# Side-chain substitutions in a minibinder against PqqD

Target, coenzyme PQQ synthesis protein D (PqqD) from an unclassified member of the Parcubacteria group: MSKTRPLIDDKKAKIGKSSLFKKTDEGLFVVNLKTGLYYTINGSGEHIWLAIKKGKKPRQIVKDLAKRFRIKIEKAEREVVSYLEKLEKEKLIIRCR

Starting design, an 85-residue minibinder: MRKIFKSLDPYKARAGGDSDEAYLATITAGDETFEFVFLNVTERPARIFAEILADAIERRARARGKKVKIRIRLEPFPYTEEDLQ

Backbone model:
Amino acid sequence: MSKTRPLIDDKKAKIGKSSLFKKTDEGLFVVNLKTGLYYTINGSGEHIWLAIKKGKKPRQIVKDLAKRFRIKIEKAEREVVSYLEKLEKEKLIIRCR
Amino acid sequence: MRKIFKSLDPYKARAGGDSDEAYLATITAGDETFEFVFLNVTERPARIFAEILADAIERRARARGKKVKIRIRLEPFPYTEEDLQ
């Protein structure tokens, strides 16, 4: 599979209305009232979540993640794309299409 | 009436994946009582989840023009698979 295709849908995601969360020193604690599931989120996932909360677009999130975690932009892109997909499948965020 | 909040977290973002513990959070808001069960979590994360829910309950009451006193009671919840059905 090619990893060079342009990729990221750059429309902002939003934290879902049923997604309640609290940031702590130990990470992000999240409850989804719609699904009845709960999560803790750490590391790069926490960074991505908080960037979504701030209204950053996906391409900006990729750039910020690469700088903060000192990883190549291509790796950061894969991580952001994958994580946004997981968050959407869990109904934790809403993606504009 | 008790409302049991059943949840599973199959993703890497899940806390307490190795824990068999469960907690019952009883949240009292004025005359209302809410019960939530948190599976596969230790006490500290369960308390944080309960606080998240309590804050949401308080905000909902305030939006309805009510100022309510919120209390959280958290206790271990022994359970079987049948208790979750």

The site centres on the target's β-strands, where L20, F21, F29, V31 and Y38 form a hydrophobic surface and the stretch from G36 to T40 offers groups for hydrogen bonding. Target K22 and E26 place charges at the rim, as do K86 and E90 on a neighbouring helix. The starting design lays helix 2 across the hydrophobic surface, meets target Y38 with strands 1 and 3, and reaches target T40 and E90 with helix 1.

All structures and outcomes described here are computational predictions, with no experimental test behind them. Each round alters the working design, meaning the best design up to that point, and is compared with it. Substitutions are always in the binder, and target residues are labelled as such.

## Helix 2 and the hydrophobic surface

Round 1 tests D9N/F49L. D9 in helix 1 has no stable contact with the target, whereas F49 in helix 2 rests against target F29, V31 and Y38. Predicted affinity is lower. L49 reaches only target Y38, and the binder shifts, parting F5 from target V31 and both S7 and L39 from target Y38. Leucine is probably too small to span the surface that the ring covers, although an effect of D9N cannot be excluded.

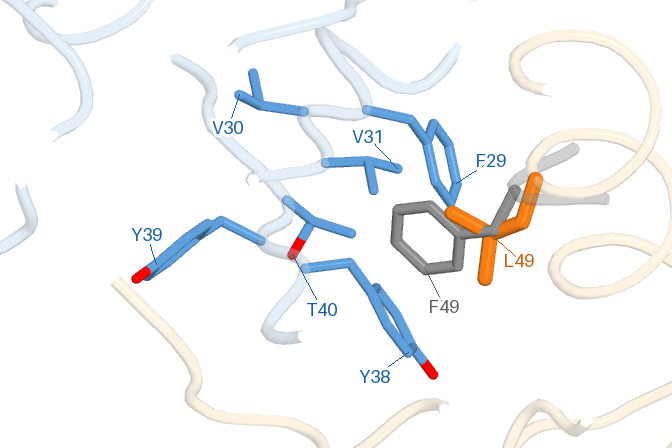
F49L beside target F29, V31 and Y38, with the old side chain in gray, the new one in orange and target residues in blue. Only one of the repeated predictions is pictured each time, with dashes for its possible hydrogen bonds; the discussion ignores those that don't recur across predictions.

Round 2 introduces R44H/I48F in helix 2. R44 forms a salt bridge with target E26, and I48 lies against target T24 and F29. The pair is expected to reduce affinity sharply. The binder can no longer be placed reliably, so its new contacts are unknown. Histidine, shorter and mostly uncharged, is a poor partner for glutamate, and phenylalanine may crowd the space that isoleucine fills.

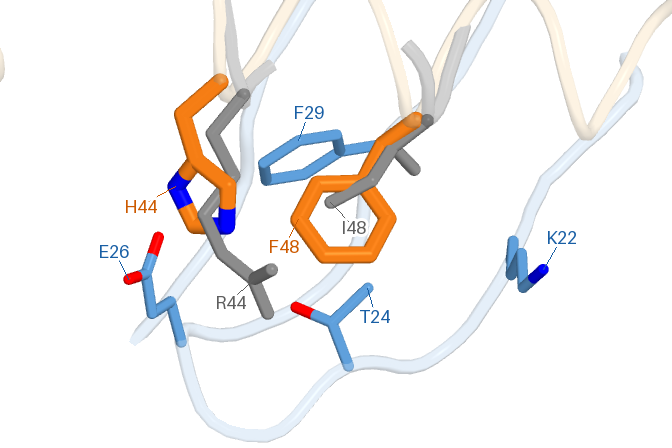
R44H and I48F with target K22, T24, E26 and F29.

In round 3, I52D replaces a side chain surrounded by target L20, F21, K22, F29 and V31. The variant scores far below the working design and has no well-defined binding mode. The likely cause is the cost of burying a carboxylate among nonpolar groups, which the nearby lysine apparently cannot offset.

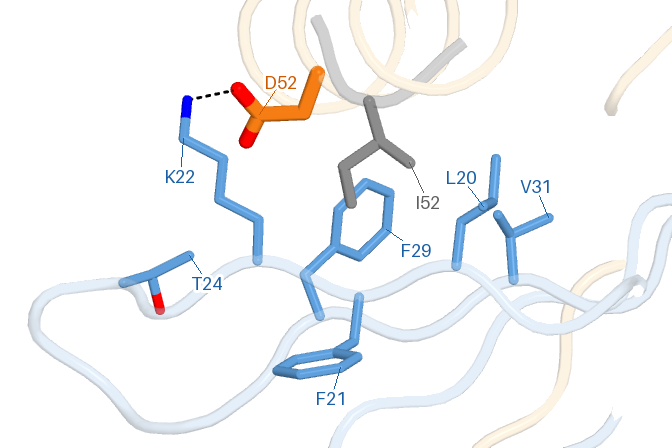
I52D among target L20, F21, K22, F29 and V31.

## The binder strands and neighbouring helices

Round 4 makes F5Q/F38V. F5 in strand 1 covers target V31 and G36, and F38 in strand 3 leans on target Y38. The combination is predicted to be very harmful, and the arrangement of the complex becomes uncertain. Removing two aromatic rings plausibly takes away too much nonpolar contact, but their separate shares are unknown.

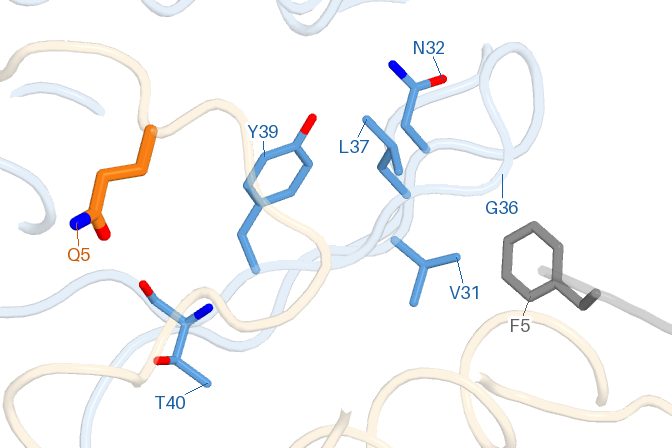
F5Q, overlaid on the earlier pose, near target V31, G36 and L37.

Round 5 examines K6R/D9L. K6 only grazes target G36, and D9 has no lasting partner. Predicted affinity is essentially unchanged, so the starting sequence remains the working design. Neither new side chain holds on to the target, although A56 gains a contact with target L20. Both positions seem peripheral enough to accept these replacements.

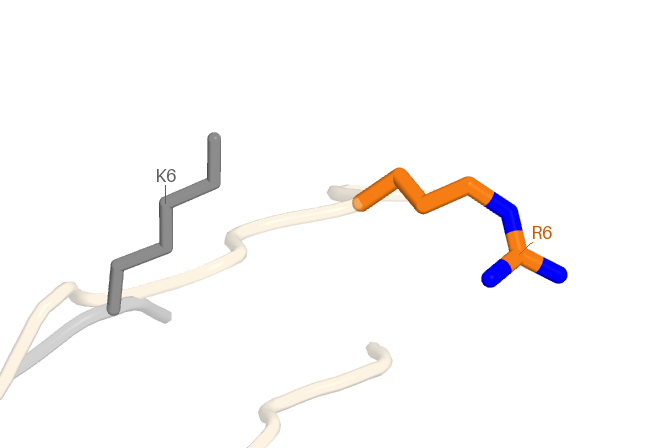
K6R, with the old binder overlaid on the new pose and no target residue near enough to be drawn.

Round 6 combines Y11F/A13P/F49W. In helix 1, Y11 touches target E90 and the A13 backbone hydrogen-bonds to target T40, while F49 covers target F29, V31 and Y38. Together the substitutions are predicted to diminish binding severely. No dependable complex emerges. Proline lacks an amide hydrogen and may distort helix 1, and tryptophan may be too large for position 49, but none of the three can be singled out.

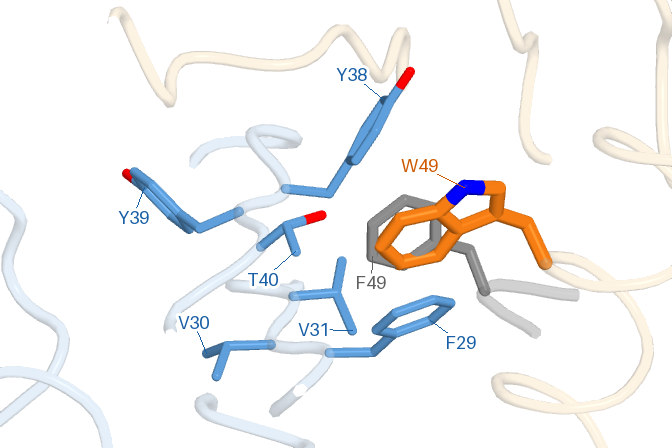
F49W against target F29, V31 and Y38.

Round 7 applies F5M/A13P/F49Y, altering the F5 contact with target V31 and G36, the A13 bond to target T40, and the F49 contact with target F29, V31 and Y38. Predicted affinity is much lower, and the binder's position is unresolved. The proline shared with round 6 is one possible cause. A flexible methionine replacing a flat ring, or a tyrosine hydroxyl entering a nonpolar patch, could also contribute.

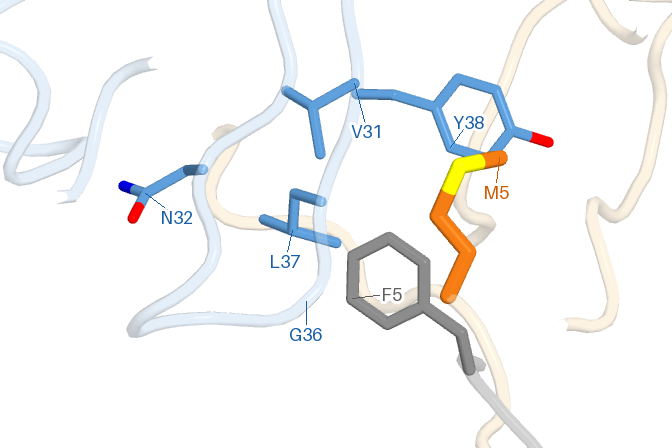
F5M, overlaid on the earlier pose, near target V31, G36 and Y38.

Round 8 tests K6G/A13G, at residues that respectively brush target G36 and bond through the backbone to target T40. The design scores far below the working design, with no trustworthy placement on the target. Since neither original side chain makes much contact, the loss may arise within the binder, where glycine's flexibility could loosen strand 1, helix 1 or both.

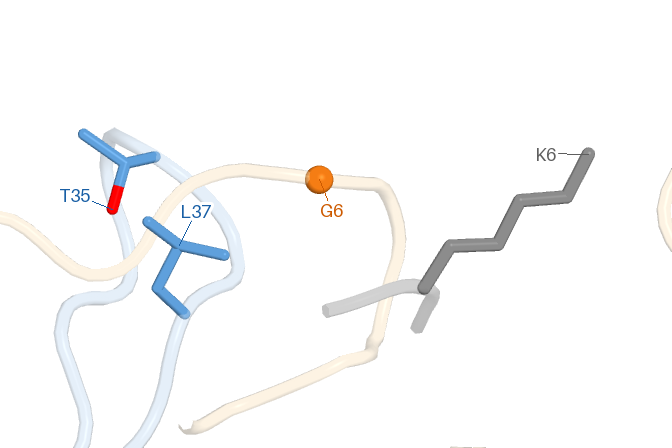
K6G, overlaid on the earlier pose, with target T35 and L37.

Round 9 makes the single substitution P45D in helix 2, where the proline ring sits against target F29. It is expected to reduce affinity greatly. The modelled complex is too uncertain to assign contacts. Proline packs well against aromatic rings, whereas aspartate would probably give up water there with little in return.

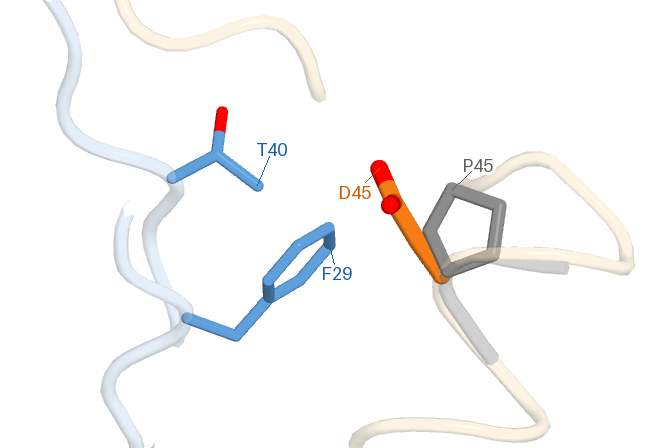
P45D, overlaid on the earlier pose, with target F29 and T40.

In round 10, F49W/E51P changes the ring over target F29, V31 and Y38 and the glutamate that forms a salt bridge with target K22. The pair is predicted to be highly harmful, and no clear binding mode remains. Proline removes the charge and may kink helix 2. Tryptophan again accompanies a large loss, though its own effect is not isolated.

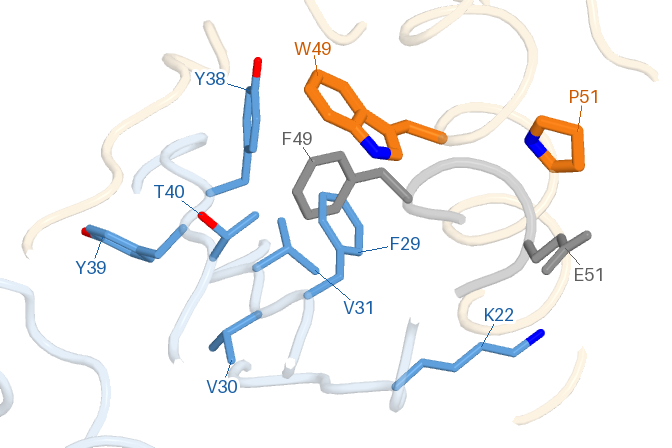
F49W and E51P with target K22, F29, V31 and Y38.

## The junction of strand 1 and helix 1

Round 11 introduces L8S in the loop after strand 1, where leucine makes only glancing contact with target L37. Predicted affinity is higher, and the variant becomes the working design. S8 fits against target L37 and Y39, pairs backbone to backbone with target Y38, and adds a side-chain hydrogen bond to the same residue's backbone. A56 also meets target L20. A small polar residue probably lets this segment approach closely enough to pair with the target strand.

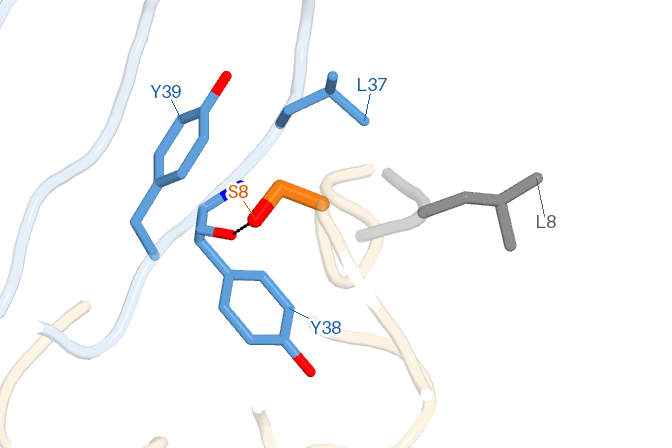
L8S, with the old binder overlaid on the new pose, beside target L37, Y38 and Y39.

Round 12 tries S8W, replacing the serine that now lies along target L37, Y38 and Y39. The variant scores below the working design. W8 keeps the packing and backbone pairing and hydrogen-bonds to target E90, but the side-chain bond to the target Y38 backbone is gone. Together with the leucine comparison, this suggests that bulk offers less here than a compact hydroxyl.

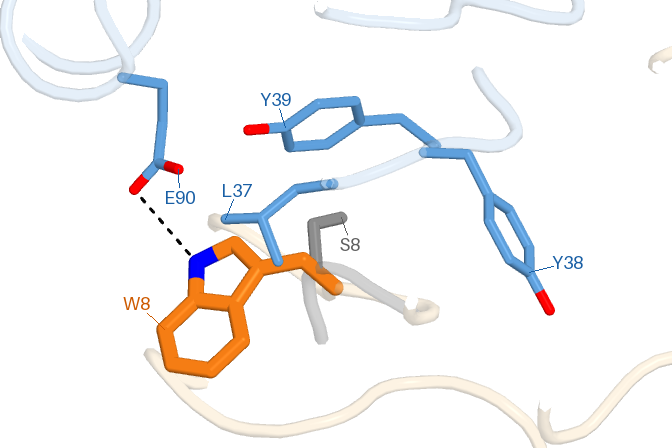
S8W with target L37, Y38, Y39 and E90.

Round 13 makes S7A/F49K. Both original residues touch target Y38, and F49 also covers target F29 and V31. The change is predicted to diminish binding drastically, leaving no reliable structure of the complex. A lysine charge on the hydrophobic surface is the more plausible cause, although this round does not separate the two substitutions.

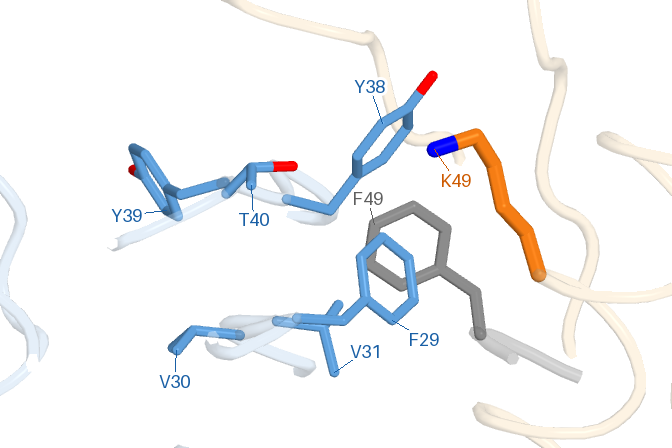
F49K facing target F29, V31 and Y38.

Round 14 examines P10E/Y11F, at helix 1 positions that have no persistent target contact in the working design. The pair is predicted to be harmless but brings no clear gain, and it is not kept. E10 forms a salt bridge with target K86, and F11 meets target Y39, Y83 and E90. Meanwhile, S8 trades its side-chain bond to the target Y38 backbone for one to target E90. The new contacts alone do not explain the neutral result.

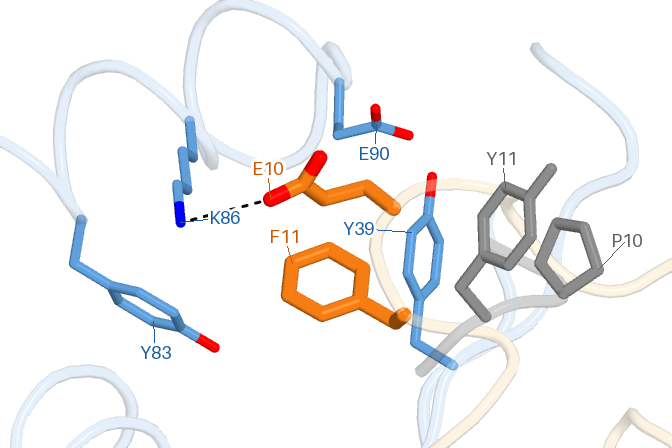
P10E and Y11F, with the old binder overlaid on the new pose, near target Y39, Y83, K86 and E90.

## Along the target strand from G36 to T40

Round 15 combines K6A/S8A/G16Y. In the working design, the K6 backbone pairs with target G36 and Y38, S8 bonds to target Y38 between L37 and Y39, and the loop residue G16 has no regular partner. Predicted affinity is far lower. Y16 reaches target T40, and F38 and F49 gain contacts with target Y38 and Y39, respectively. However, the backbone pairing at positions 6 and 8 disappears, and F5 leaves target V31, L33 and G36. Strand 1 appears to peel away, a loss that the added packing does not repay.

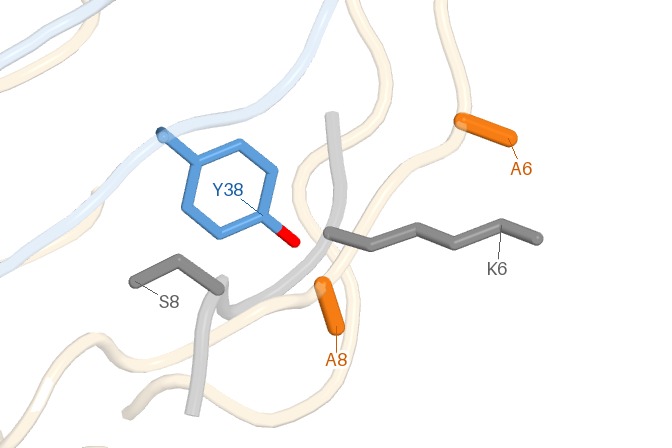
K6A and S8A, with the old binder overlaid on the new pose, beside target Y38.

Round 16 tests S7A/P10E/Y11F. S7 rests on target Y38, while P10 and Y11 lack stable contacts. The set is expected to enhance affinity, and all three substitutions join L8S in the working design. A7 stays against target Y38, E10 touches target E90, and F11 settles among target Y39, Y83, K86, L87 and E90. The S8 side chain again switches to target E90, and V41 draws back from target Y38. Only S7A distinguishes this variant from that of round 14, so alanine makes the difference in this background, perhaps because a methyl group suits the tyrosine ring better than a hydroxyl does.

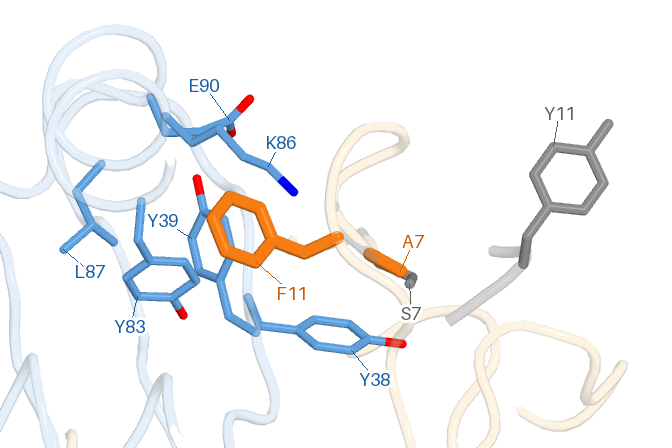
S7A and Y11F, with the old binder overlaid on the new pose, among target Y38, Y39, Y83, K86, L87 and E90.

Round 17 introduces K6R/V41P. K6 pairs through its backbone with target G36 and Y38 and touches target L37, while the loop residue V41 only skims target Y38. The pair is predicted to boost binding and is carried forward. R6 keeps the backbone bonds, and P41 sits against target Y38. The S8 side chain returns to the target Y38 backbone, leaving target L37 and E90. E10 moves its packing from target E90 to Y39, and F11 gains target Y38. Because K6R was part of a neutral pair in round 5, proline's packing and stiffening of the loop are the likelier source of the gain, though V41P is not tested alone.

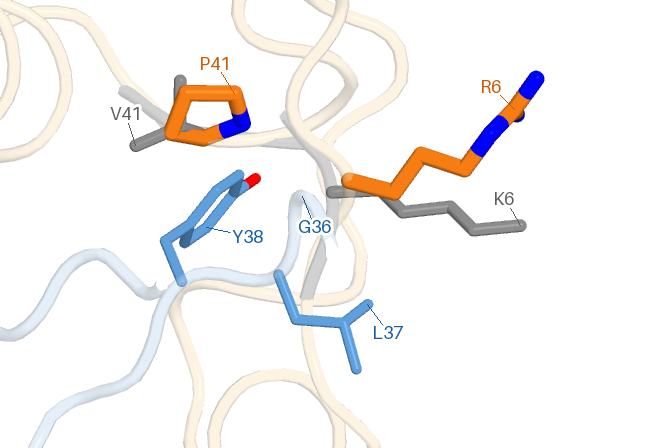
K6R and V41P with target G36, L37 and Y38.

Round 18 applies S8A/E10P/L39I. S8 bonds to target Y38 through both backbone and side chain, E10 touches target Y39 near the like charge of target E90, and the L39 backbone bonds to target Y38. The variant scores below the working design. A8 and I39 preserve the backbone bonds, and P10 contacts target Y39 and E90. The serine's side-chain bond is lost, F11 shifts from target Y38 and T40 to target I41, Y83 and K86, and R14 loses a hydrogen bond to target N42. These losses may outweigh any relief of charge repulsion.

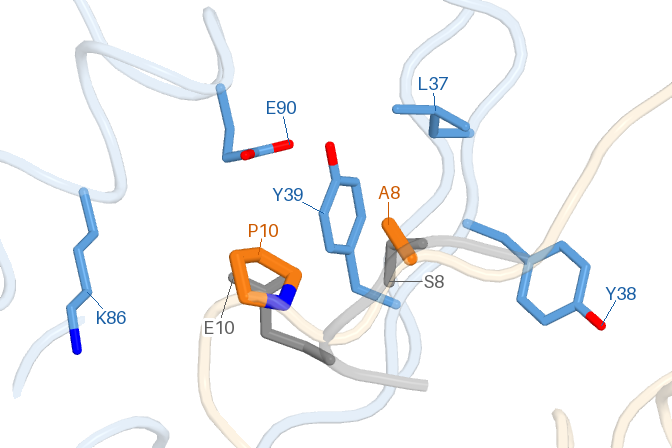
S8A and E10P with target L37, Y38, Y39, K86 and E90.

## The interface as a whole

The best design is that of round 17. It carries K6R/S7A/L8S/P10E/Y11F/V41P, its interface is modelled with confidence, and its predicted affinity is far higher than that of the starting design.

Final design: MRKIFRASDEFKARAGGDSDEAYLATITAGDETFEFVFLNPTERPARIFAEILADAIERRARARGKKVKIRIRLEPFPYTEEDLQ

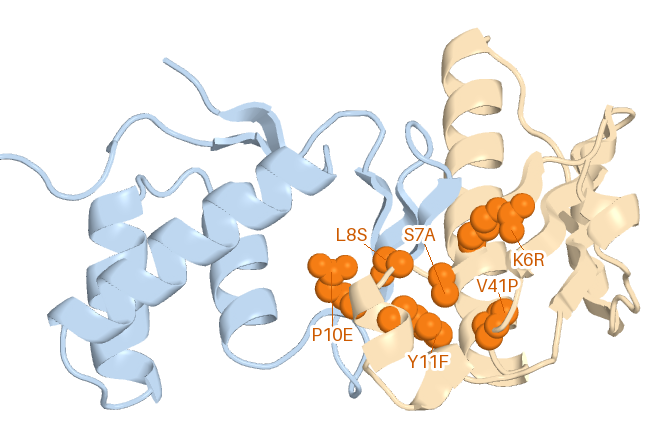
The final complex, with the target in pale blue, the binder in pale orange and side chains that differ from the start as orange spheres.

The predictions favor a binder that covers target L20, F29, V31 and Y38 with closely fitting nonpolar side chains. P45 and I52 have the most direct support, since aspartate at either position alone causes a large predicted loss. F5, I48 and F49 also appear worth keeping, although they are changed only in combination. At the rim, R44 and E51 supply charges complementary to target E26 and K22.

The predictions also favor backbone pairing of positions 6 and 8 with target G36 and Y38. This goes with lysine or arginine at position 6 and a small hydrogen-bonding residue, serine, at position 8. Target Y38 is best surrounded by nonpolar groups, here A7, F11 and P41 alongside F5 and F49. The changes to avoid are charges on the hydrophobic face, bulky residues at position 8 and, on the evidence of combined substitutions, alanine at position 8, replacement of F49, glycine at positions 6 and 13, and proline at helical positions 13 and 51.